A protein surface that mixes methionines and aromatic rings with polar groups poses a double problem: a binder must cover the greasy side chains without stranding their hydrogen-bonding neighbours. Such a site, mostly helical with a short loop, lies on an HPt domain-containing protein from Sphingobacterium. All structures and binding effects described here were computed, not measured, and may be mistaken.

Target sequence: MIYQIIKPEIIQSAMMNNVEMIKQFLELYLLHTPLDFEKLTQAVSKKNKVDIAHYAHHIKPTMEYIGASEMRINFQELETLAKSDVLVEELEDTFTTIGKQFDLLMTELQSYLESLP

Starting antibody Fv: VH: QVQLQESGPGLVKPSETLSVTCTVSGGSITRGFYLFGWIRQPPGKGLEWIGSIYNNGSTNYNPSLKSRVTISVDTSKNQFSLKLSSVTAADTAVYYCARNGGIDFYGYDLGIGGRFAHWGQGTLVTVSS VL: DIQMTQSPSTLSASVGDSVTITCRASQSVSNFLAWYQQKPGKAPKLLIYKASTLQSGVPSRFSGSGSGTEFTLTISSLQPDDFATYYCQQSFSSSVTFGQGTKLEIK

Predicted starting complex, target first:
Amino acid sequence: MIYQIIKPEIIQSAMMNNVEMIKQFLELYLLHTPLDFEKLTQAVSKKNKVDIAHYAHHIKPTMEYIGASEMRINFQELETLAKSDVLVEELEDTFTTIGKQFDLLMTELQSYLESLP
Amino acid sequence: QVQLQESGPGLVKPSETLSVTCTVSGGSITRGFYLFGWIRQPPGKGLEWIGSIYNNGSTNYNPSLKSRVTISVDTSKNQFSLKLSSVTAADTAVYYCARNGGIDFYGYDLGIGGRFAHWGQGTLVTVSS
Amino acid sequence: DIQMTQSPSTLSASVGDSVTITCRASQSVSNFLAWYQQKPGKAPKLLIYKASTLQSGVPSRFSGSGSGTEFTLTISSLQPDDFATYYCQQSFSSSVTFGQGTKLEIK
């Protein structure tokens, strides 16, 4: 399968190509990260810049372990904008982009997990 | 604050099995998802990775040694062990145990990659008649 | 298996100098490259992982760069404590490979 968001070789190397460890990591990721993303979504809806910066900061490093480098850059941009003087409306394009990427990410992680023996 | 301590026989005869044990303290071998490695260094020479084991028992071995190596974990004793069979003088080395570095991941201690952040002091094993 | 070749094998320098050690992989290891320092009679110490990320507690005069097949360790403003042997190490594949080492000696 060709993935647009994740890089399986990054996940594999992080877990030393150990299939059982890769499965456990993917299961934890799939269980926890959507909950954090939902909190970020609520923070954007409520125009709470402090919480937007907090949840973007929290989710951002998790993108490294799955090879989602473009998503990491976009989370960093969102965090930076949320900490600046801009209005929440000015970060909405970045958040919309992240939202589309996140939907695809969840699909890809589930597909990758199901592909493992 | 994890601490690793090797214990081994000091001297092993040719053709016999070399056995070294690593005891983990200051952290549990059963908590988190960590990789534990065995690395050796012949006197005056470089480092050679022998193999690694995750706390779930899954192993990876150096292909050049794989036919002679067994690495195992005993979670009840917080120990992991190396056995190297059919030894020769070429197996004389300082044997190190090590653990990878990790991150906090949603409350789990998750070891990432083969970067060995924590090392024991090493134990010399000599293969001699 | 992925071979790791370090250069130079031995390097002489003075306190205050800046030095660079090179590590070359026989095939791409992405950024799964670590650097270790080892002093006589002691275990190796992790300095850098992911090619350029400094391990906690390591002085900022140590830096790493590179990706794929070519990597460097730079030590700026050498201190007496920095005279040691340095190893690079890949962990991209299911096996781990160390470079042969670079001995950094006081001039």

Numbering runs sequentially along each chain, and residues not labelled heavy-chain or light-chain belong to the target. Each candidate was built on, and compared with, the best design so far, called the incumbent.

The first candidate was heavy-chain p.Phe33Leu + p.Asn60Leu. The CDR-H1 phenylalanine had rested on Met21 and Gln24, while the CDR-H2 asparagine grazed Met16 and Asn18. Association was predicted to be disfavored relative to the incumbent. The first leucine kept both partners and the second reached Met16, but heavy-chain Leu35 and Tyr54 lost that methionine. The new contact may simply have displaced better ones.

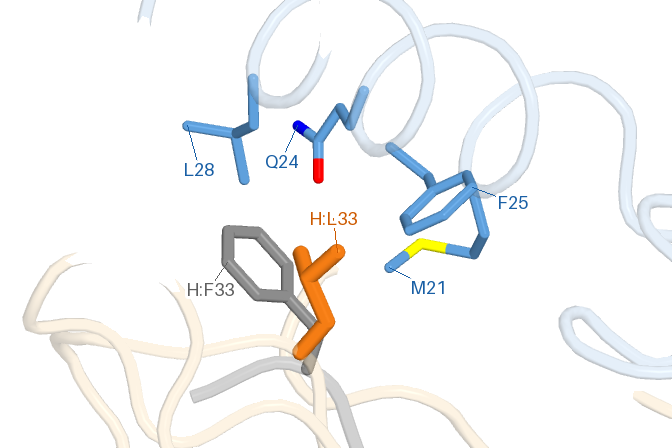
Heavy-chain p.Phe33Leu beside Met21, Gln24, Phe25 and Leu28, with the old side chain gray, the new one orange and target residues blue. These views use one predicted model apiece and draw its polar contacts as dashes; the text counts only contacts that most of the models share.

Next came heavy-chain p.Ser58Asn + light-chain p.Phe32Tyr. The serine had hydrogen-bonded to Asn18, and the CDR-L1 phenylalanine lay against Ile10 and Ser13. The modelled verdict was a probable severe impairment. No reliable complex emerged, so the cause was uncertain, although an added hydroxyl might fit poorly beside Ile10.

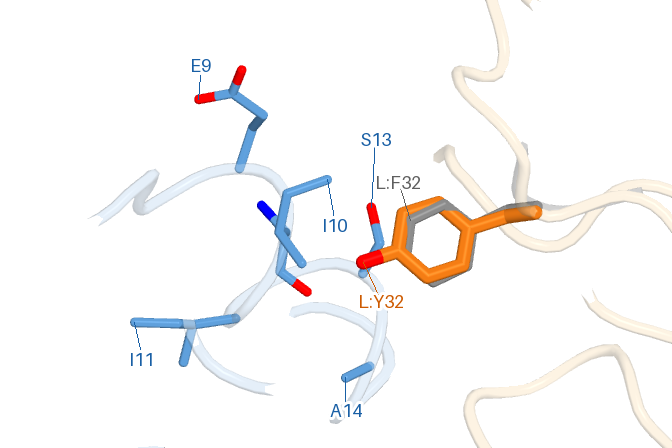
Light-chain p.Phe32Tyr, overlaid on the earlier pose, near Ile10, Ser13 and Ala14.

Heavy-chain p.Thr30Ser + light-chain p.Ser93Gly altered a threonine with no lasting target contact and a CDR-L3 serine that brushed Met16 and Asn17. The pair was expected to improve binding and became the incumbent. The new serine also stayed clear of the target, while the glycine took over a backbone hydrogen bond to Ser13 from light-chain Phe92. Glycine's flexibility may have eased the loop's fit, though an exchanged bond hardly explained the gain.

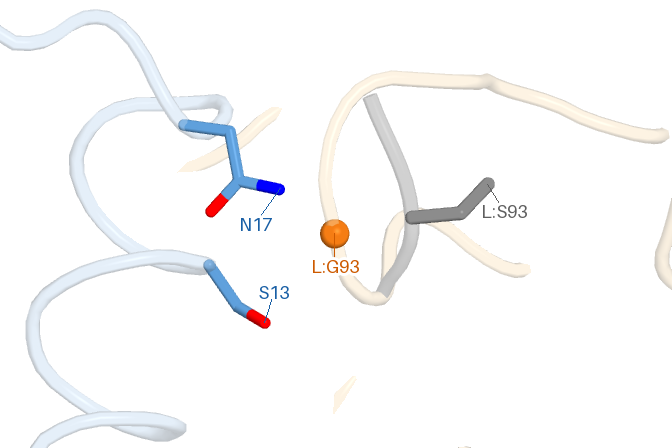
Light-chain p.Ser93Gly with Ser13 and Asn17.

In heavy-chain p.Ser58Asn + p.Leu110Tyr + p.Gly111Pro, the serine had by now only skimmed Asn18. In CDR-H3, the leucine had covered Met15 and Phe25, and the glycine lightly touched Ala14 and Met15. In silico, the trio raised affinity, and it was carried forward. The asparagine hydrogen-bonded to Asn18. The tyrosine kept the leucine's partners, added Met21, and bonded to the backbone of Met21 and Phe25, plausibly suiting a greasy spot with polar atoms in reach. The proline made little contact but may have stiffened the loop. Heavy-chain Trp49 and Ser52 also gained Met16, and no single mutation could be credited. The asparagine's acceptance here cast suspicion on its earlier companion, light-chain p.Phe32Tyr.

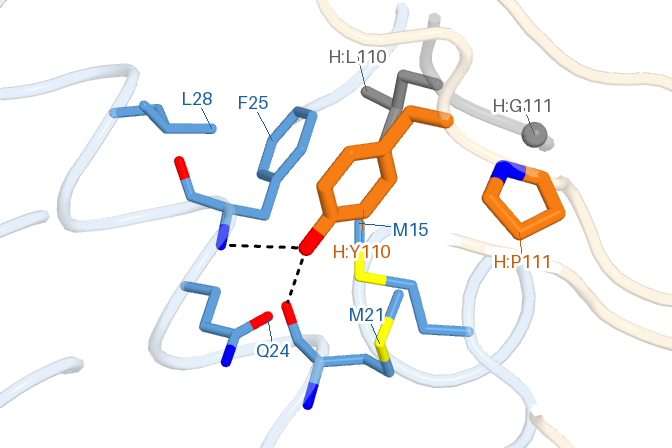
Heavy-chain p.Leu110Tyr + p.Gly111Pro with Met15, Met21, Gln24, Phe25 and Leu28.

Heavy-chain p.Tyr54Phe + p.Tyr110Trp + light-chain p.Gly93Glu followed. The CDR-H2 tyrosine had bonded to the Met15 backbone and leaned on Asn18 and Met21, the other tyrosine lay among Met15, Met21 and Phe25, and the glycine bonded to Ser13. Predicted association was strongly disfavored, and no dependable binding geometry was found. Two lost hydroxyls, a bulkier ring or a charge replacing glycine could each have contributed.

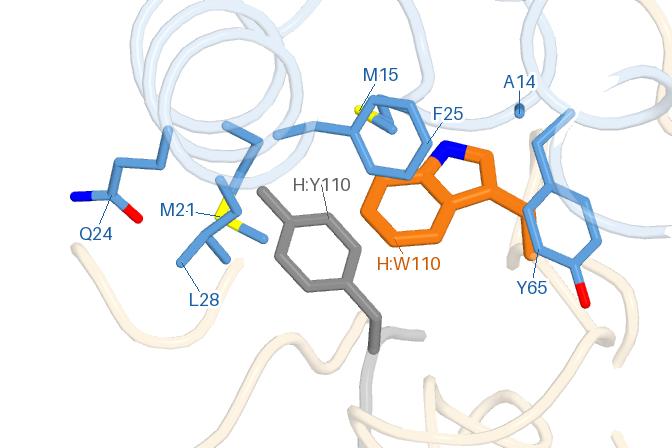
Heavy-chain p.Tyr110Trp, superimposed on the earlier pose, near Met15, Met21, Phe25 and Leu28.

Heavy-chain p.Tyr54Ile + p.Tyr106Asp replaced the same CDR-H2 tyrosine and a CDR-H3 tyrosine that touched His32 and hydrogen-bonded to Thr33 and Asp36. A large impairment was computed as probable. The antibody shifted, with the isoleucine meeting Glu20 and Met21 and the aspartate scarcely reaching His32. Both tyrosines' hydrogen bonds vanished, and the new carboxylate may have been repelled by Asp36.

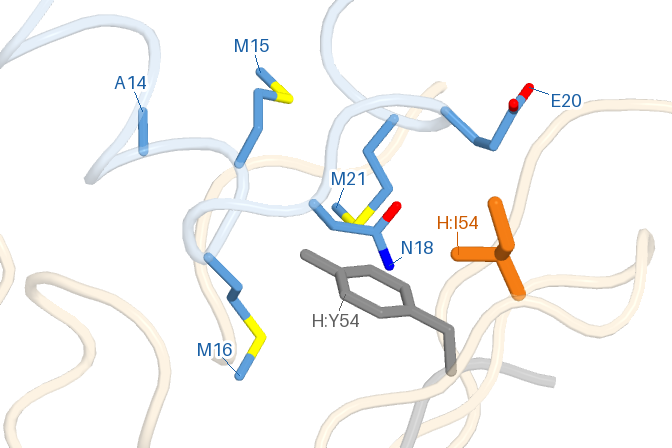
Heavy-chain p.Tyr54Ile with Met15, Asn18, Glu20 and Met21.

Heavy-chain p.Ser52Asp + p.Asn56Phe changed a CDR-H2 serine lying against Met16 and an asparagine bonded to Glu20. Binding was expected to weaken greatly. The complex could not be modelled with confidence, but a charge against methionine and a nonpolar ring beside glutamate were both plausible mismatches.

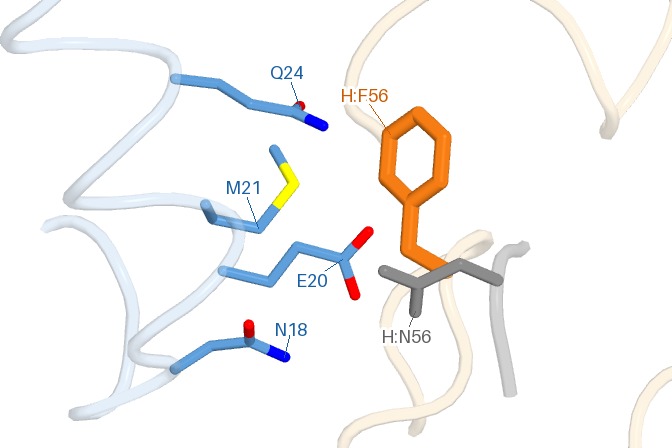
Heavy-chain p.Asn56Phe, placed on the earlier pose, near Asn18, Glu20 and Met21.

Heavy-chain p.Tyr110Asn + light-chain p.Phe32Leu exchanged two rings, the first among Met15, Met21 and Phe25 and the second over Ile10, Ser13 and Ala14. In silico, affinity fell sharply. No trustworthy arrangement remained to inspect, though the smaller side chains presumably covered both patches less well.

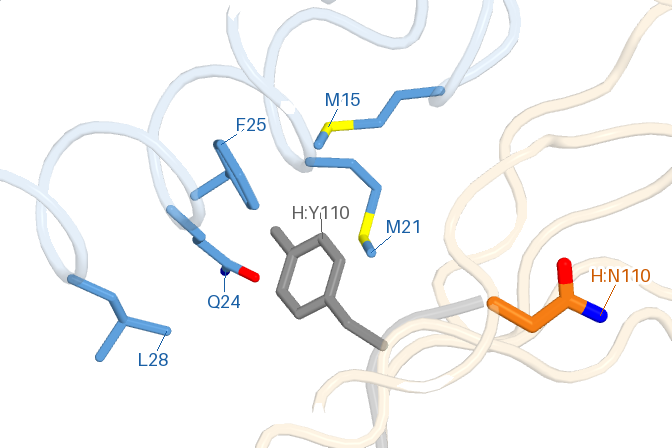
Heavy-chain p.Tyr110Asn, drawn on the earlier pose, near Met15, Met21 and Phe25.

In heavy-chain p.Leu35Met + p.Tyr110Phe + p.Gly113Val, the leucine had contacted Met16, the tyrosine had bonded to the Met21 and Phe25 backbone, and the glycine had made a backbone-to-backbone hydrogen bond with Ala14. Modelled association was heavily disfavored. The methionine kept Met16, the phenylalanine touched Met21, Gln24, Phe25 and Leu28, and the valine pressed on Ala14, Met15 and Met16. However, the hydrogen bonds at both CDR-H3 positions disappeared, and nonpolar contact apparently could not replace them.

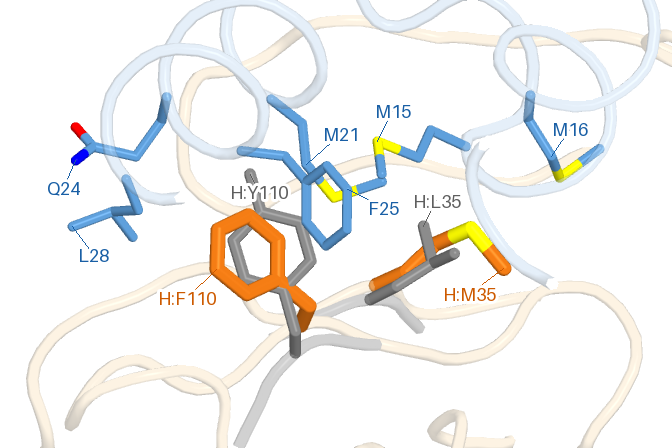
Heavy-chain p.Tyr110Phe + p.Leu35Met with Met15, Met16, Met21, Phe25 and Leu28.

Heavy-chain p.Phe33Ile + p.Asn56Asp + light-chain p.Ser94Gly altered the ring on Met21 and Gln24, the asparagine bonded to Glu20, and a serine against Met16 and Asn17. The prediction was a probable improvement, making this the incumbent. The isoleucine retained only Met21, and the aspartate bonded to Asn18, whose amide can donate to a carboxylate. The new glycine made only glancing contact, but its neighbour, light-chain Gly93, gained a backbone bond to Asn17. A better polar fit to the target's loop may have outweighed the reduced packing.

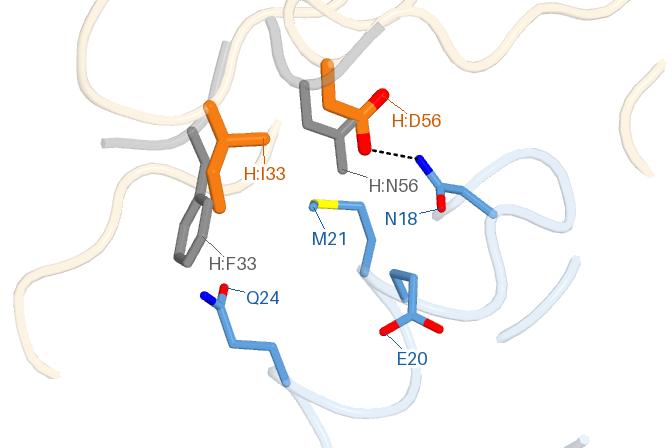
Heavy-chain p.Phe33Ile + p.Asn56Asp with Asn18, Glu20, Met21 and Gln24.

Heavy-chain p.Asn58Tyr + p.Tyr106Arg replaced an asparagine resting on Asn18 and the tyrosine serving His32, Thr33 and Asp36. The pair was expected to weaken binding markedly. The arginine kept His32 and formed a salt bridge with Asp36, while the new tyrosine bonded to the Asn17 backbone. Yet the Thr33 bond was gone, and heavy-chain Leu35, Trp49 and Ser52 all lost Met16. The attractive new pairings seemingly could not pay for uncovering that methionine.

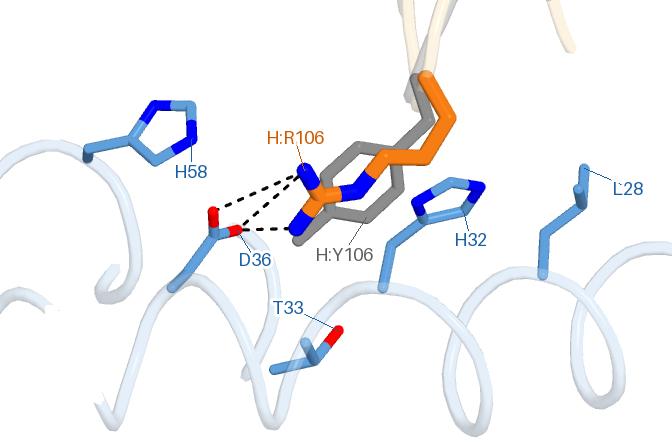
Heavy-chain p.Tyr106Arg with His32, Thr33 and Asp36.

In heavy-chain p.Ser52Asn + p.Tyr54Ala + p.Phe105Tyr, the serine had touched Met16 and the tyrosine Met15, Asn18 and Met21. The CDR-H3 phenylalanine had nestled among Phe25, Leu28, Tyr29, Thr62 and Tyr65. In silico, affinity dropped steeply. The asparagine and alanine hardly reached the target, and the Met15 backbone bond was lost. The new tyrosine bonded to Thr33 but gave up Thr62 and Tyr65. A loosened CDR-H2 and a repositioned ring were both possible causes.

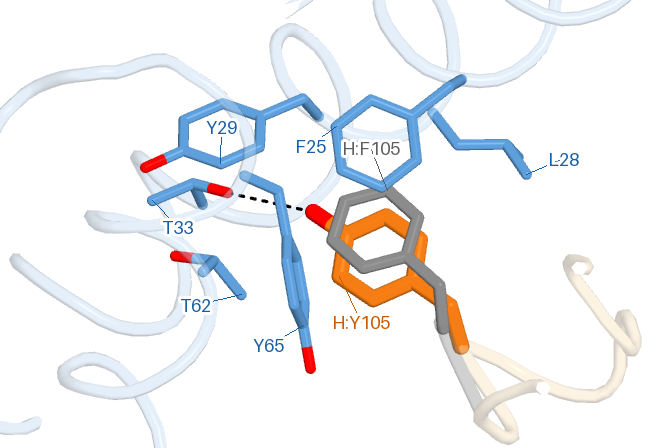
Heavy-chain p.Phe105Tyr with Phe25, Leu28, Tyr29, Thr33, Thr62 and Tyr65.

Heavy-chain p.Asp56Ser + p.Tyr110Leu + p.Ile112Phe changed the aspartate bonded to Asn18, the tyrosine, and an isoleucine on Ala14. That tyrosine had by then covered Met15, Phe25 and Leu28, bonding to Gln24 and the Phe25 backbone. Association was computed to be disfavored. The phenylalanine added Tyr65, but the serine only brushed Glu20, and the leucine only Phe25 and Leu28. The lost hydrogen bonds and packing probably outweighed the added ring.

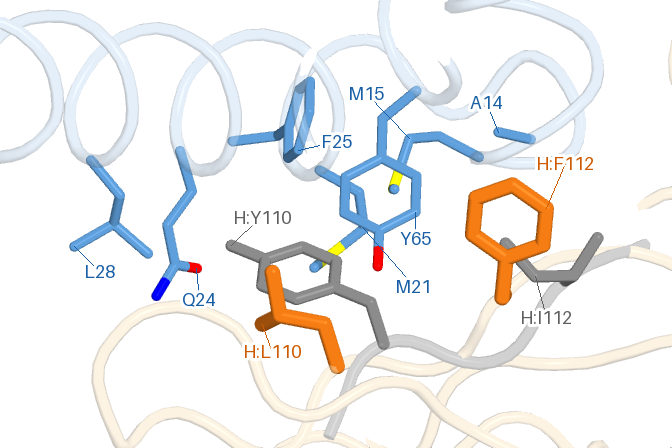
Heavy-chain p.Tyr110Leu + p.Ile112Phe with Ala14, Met15, Phe25, Leu28 and Tyr65.

Heavy-chain p.Ser52Ala + p.Tyr110Thr + light-chain p.Ser30Val altered the serine on Met16, the same tyrosine, and a CDR-L1 serine at the fringe of Ile10. The modelled result was a probable major impairment. The valine settled on Ile10, but the alanine lost Met16 and the threonine only grazed Met15 and Phe25. Despite its hydroxyl, threonine was probably too short to stand in for tyrosine.

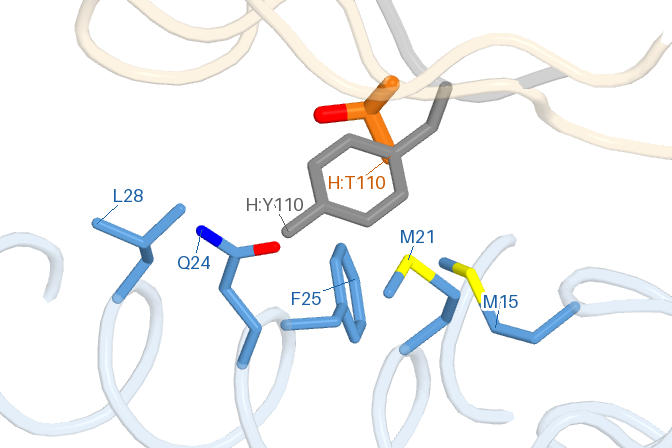
Heavy-chain p.Tyr110Thr with Met15, Gln24, Phe25 and Leu28.

In heavy-chain p.Ser52Trp + p.Tyr106Gln + light-chain p.Gly94Tyr, the serine had contacted Met16, the tyrosine His32, Thr33 and Asp36, and the glycine faintly Ser13, Met16 and Asn17. Binding was expected to weaken substantially. No credible placement was obtained. Two large rings may have crowded Met16, and glutamine lacked tyrosine's flat face for His32.

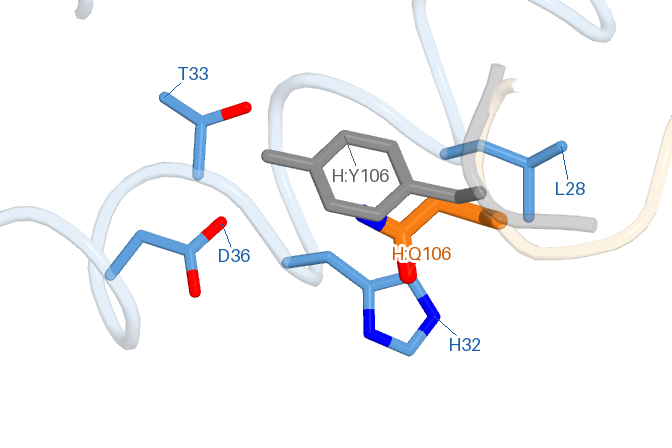
Heavy-chain p.Tyr106Gln, set onto the earlier pose, near His32, Thr33 and Asp36.

Heavy-chain p.Ile103Arg + p.Tyr106Leu replaced a CDR-H3 isoleucine against Tyr65 and the tyrosine bonded to Thr33 and Asp36. In silico, affinity was much lower. The arginine found no stable partner, and the leucine kept His32 but could make neither hydrogen bond. Both losses probably mattered.

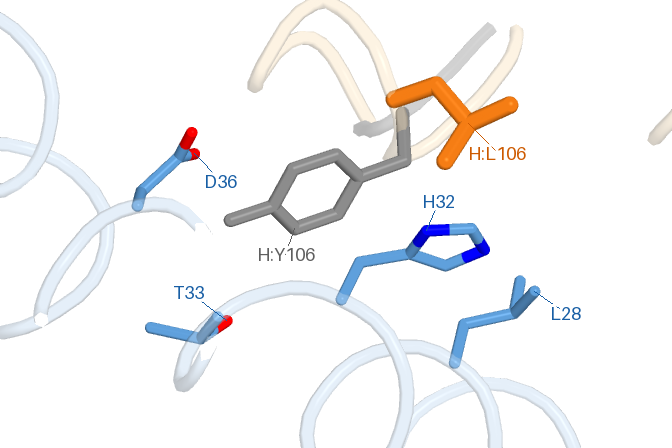
Heavy-chain p.Tyr106Leu with Leu28, His32, Thr33 and Asp36.

The best design was therefore the incumbent carrying heavy-chain p.Thr30Ser + p.Phe33Ile + p.Asn56Asp + p.Ser58Asn + p.Leu110Tyr + p.Gly111Pro and light-chain p.Ser93Gly + p.Ser94Gly. It was predicted to bind far better than the starting antibody, through a confidently modelled interface.

Final sequence: VH: QVQLQESGPGLVKPSETLSVTCTVSGGSISRGIYLFGWIRQPPGKGLEWIGSIYNDGNTNYNPSLKSRVTISVDTSKNQFSLKLSSVTAADTAVYYCARNGGIDFYGYDYPIGGRFAHWGQGTLVTVSS VL: DIQMTQSPSTLSASVGDSVTITCRASQSVSNFLAWYQQKPGKAPKLLIYKASTLQSGVPSRFSGSGSGTEFTLTISSLQPDDFATYYCQQSFGGSVTFGQGTKLEIK

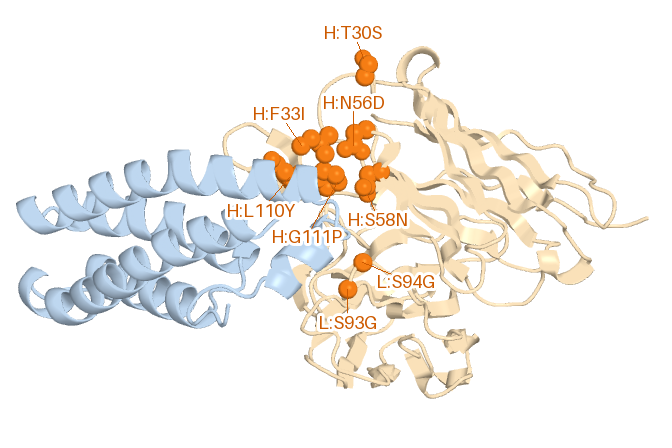
The final complex, with the target pale blue, the binder pale orange and side chains that differ from the start as orange spheres.

Because mutations always came in groups, the preferences at single positions remained inferences. The predictions favored aromatic rings on the greasy patches: heavy-chain Phe105 among Phe25, Leu28, Tyr29, Thr62 and Tyr65, and light-chain Phe32 over Ile10 and Ala14. Where packing and hydrogen bonding were available together, they favored tyrosine, with heavy-chain Tyr54 reaching the Met15 backbone, Tyr106 of that chain reaching Thr33 and Asp36, and heavy-chain Tyr110 reaching Gln24 and the Phe25 backbone.

Around the target's loop, the favored design enclosed Met16 with heavy-chain Leu35, Trp49, Ser52 and Asn60, and met Asn18 with compact polar side chains at heavy-chain positions 56 and 58. Glycines at heavy-chain 113 and light-chain 93 offered backbone bonds to Ala14, Ser13 and Asn17. Heavy-chain Ile103 on Tyr65 and the untested salt bridge from light-chain Lys50 to Glu64 supported the edge. The predictions argued against replacing the three tyrosines, putting bulk or charge close to Met16, and buying a new contact at the cost of established packing and hydrogen bonds.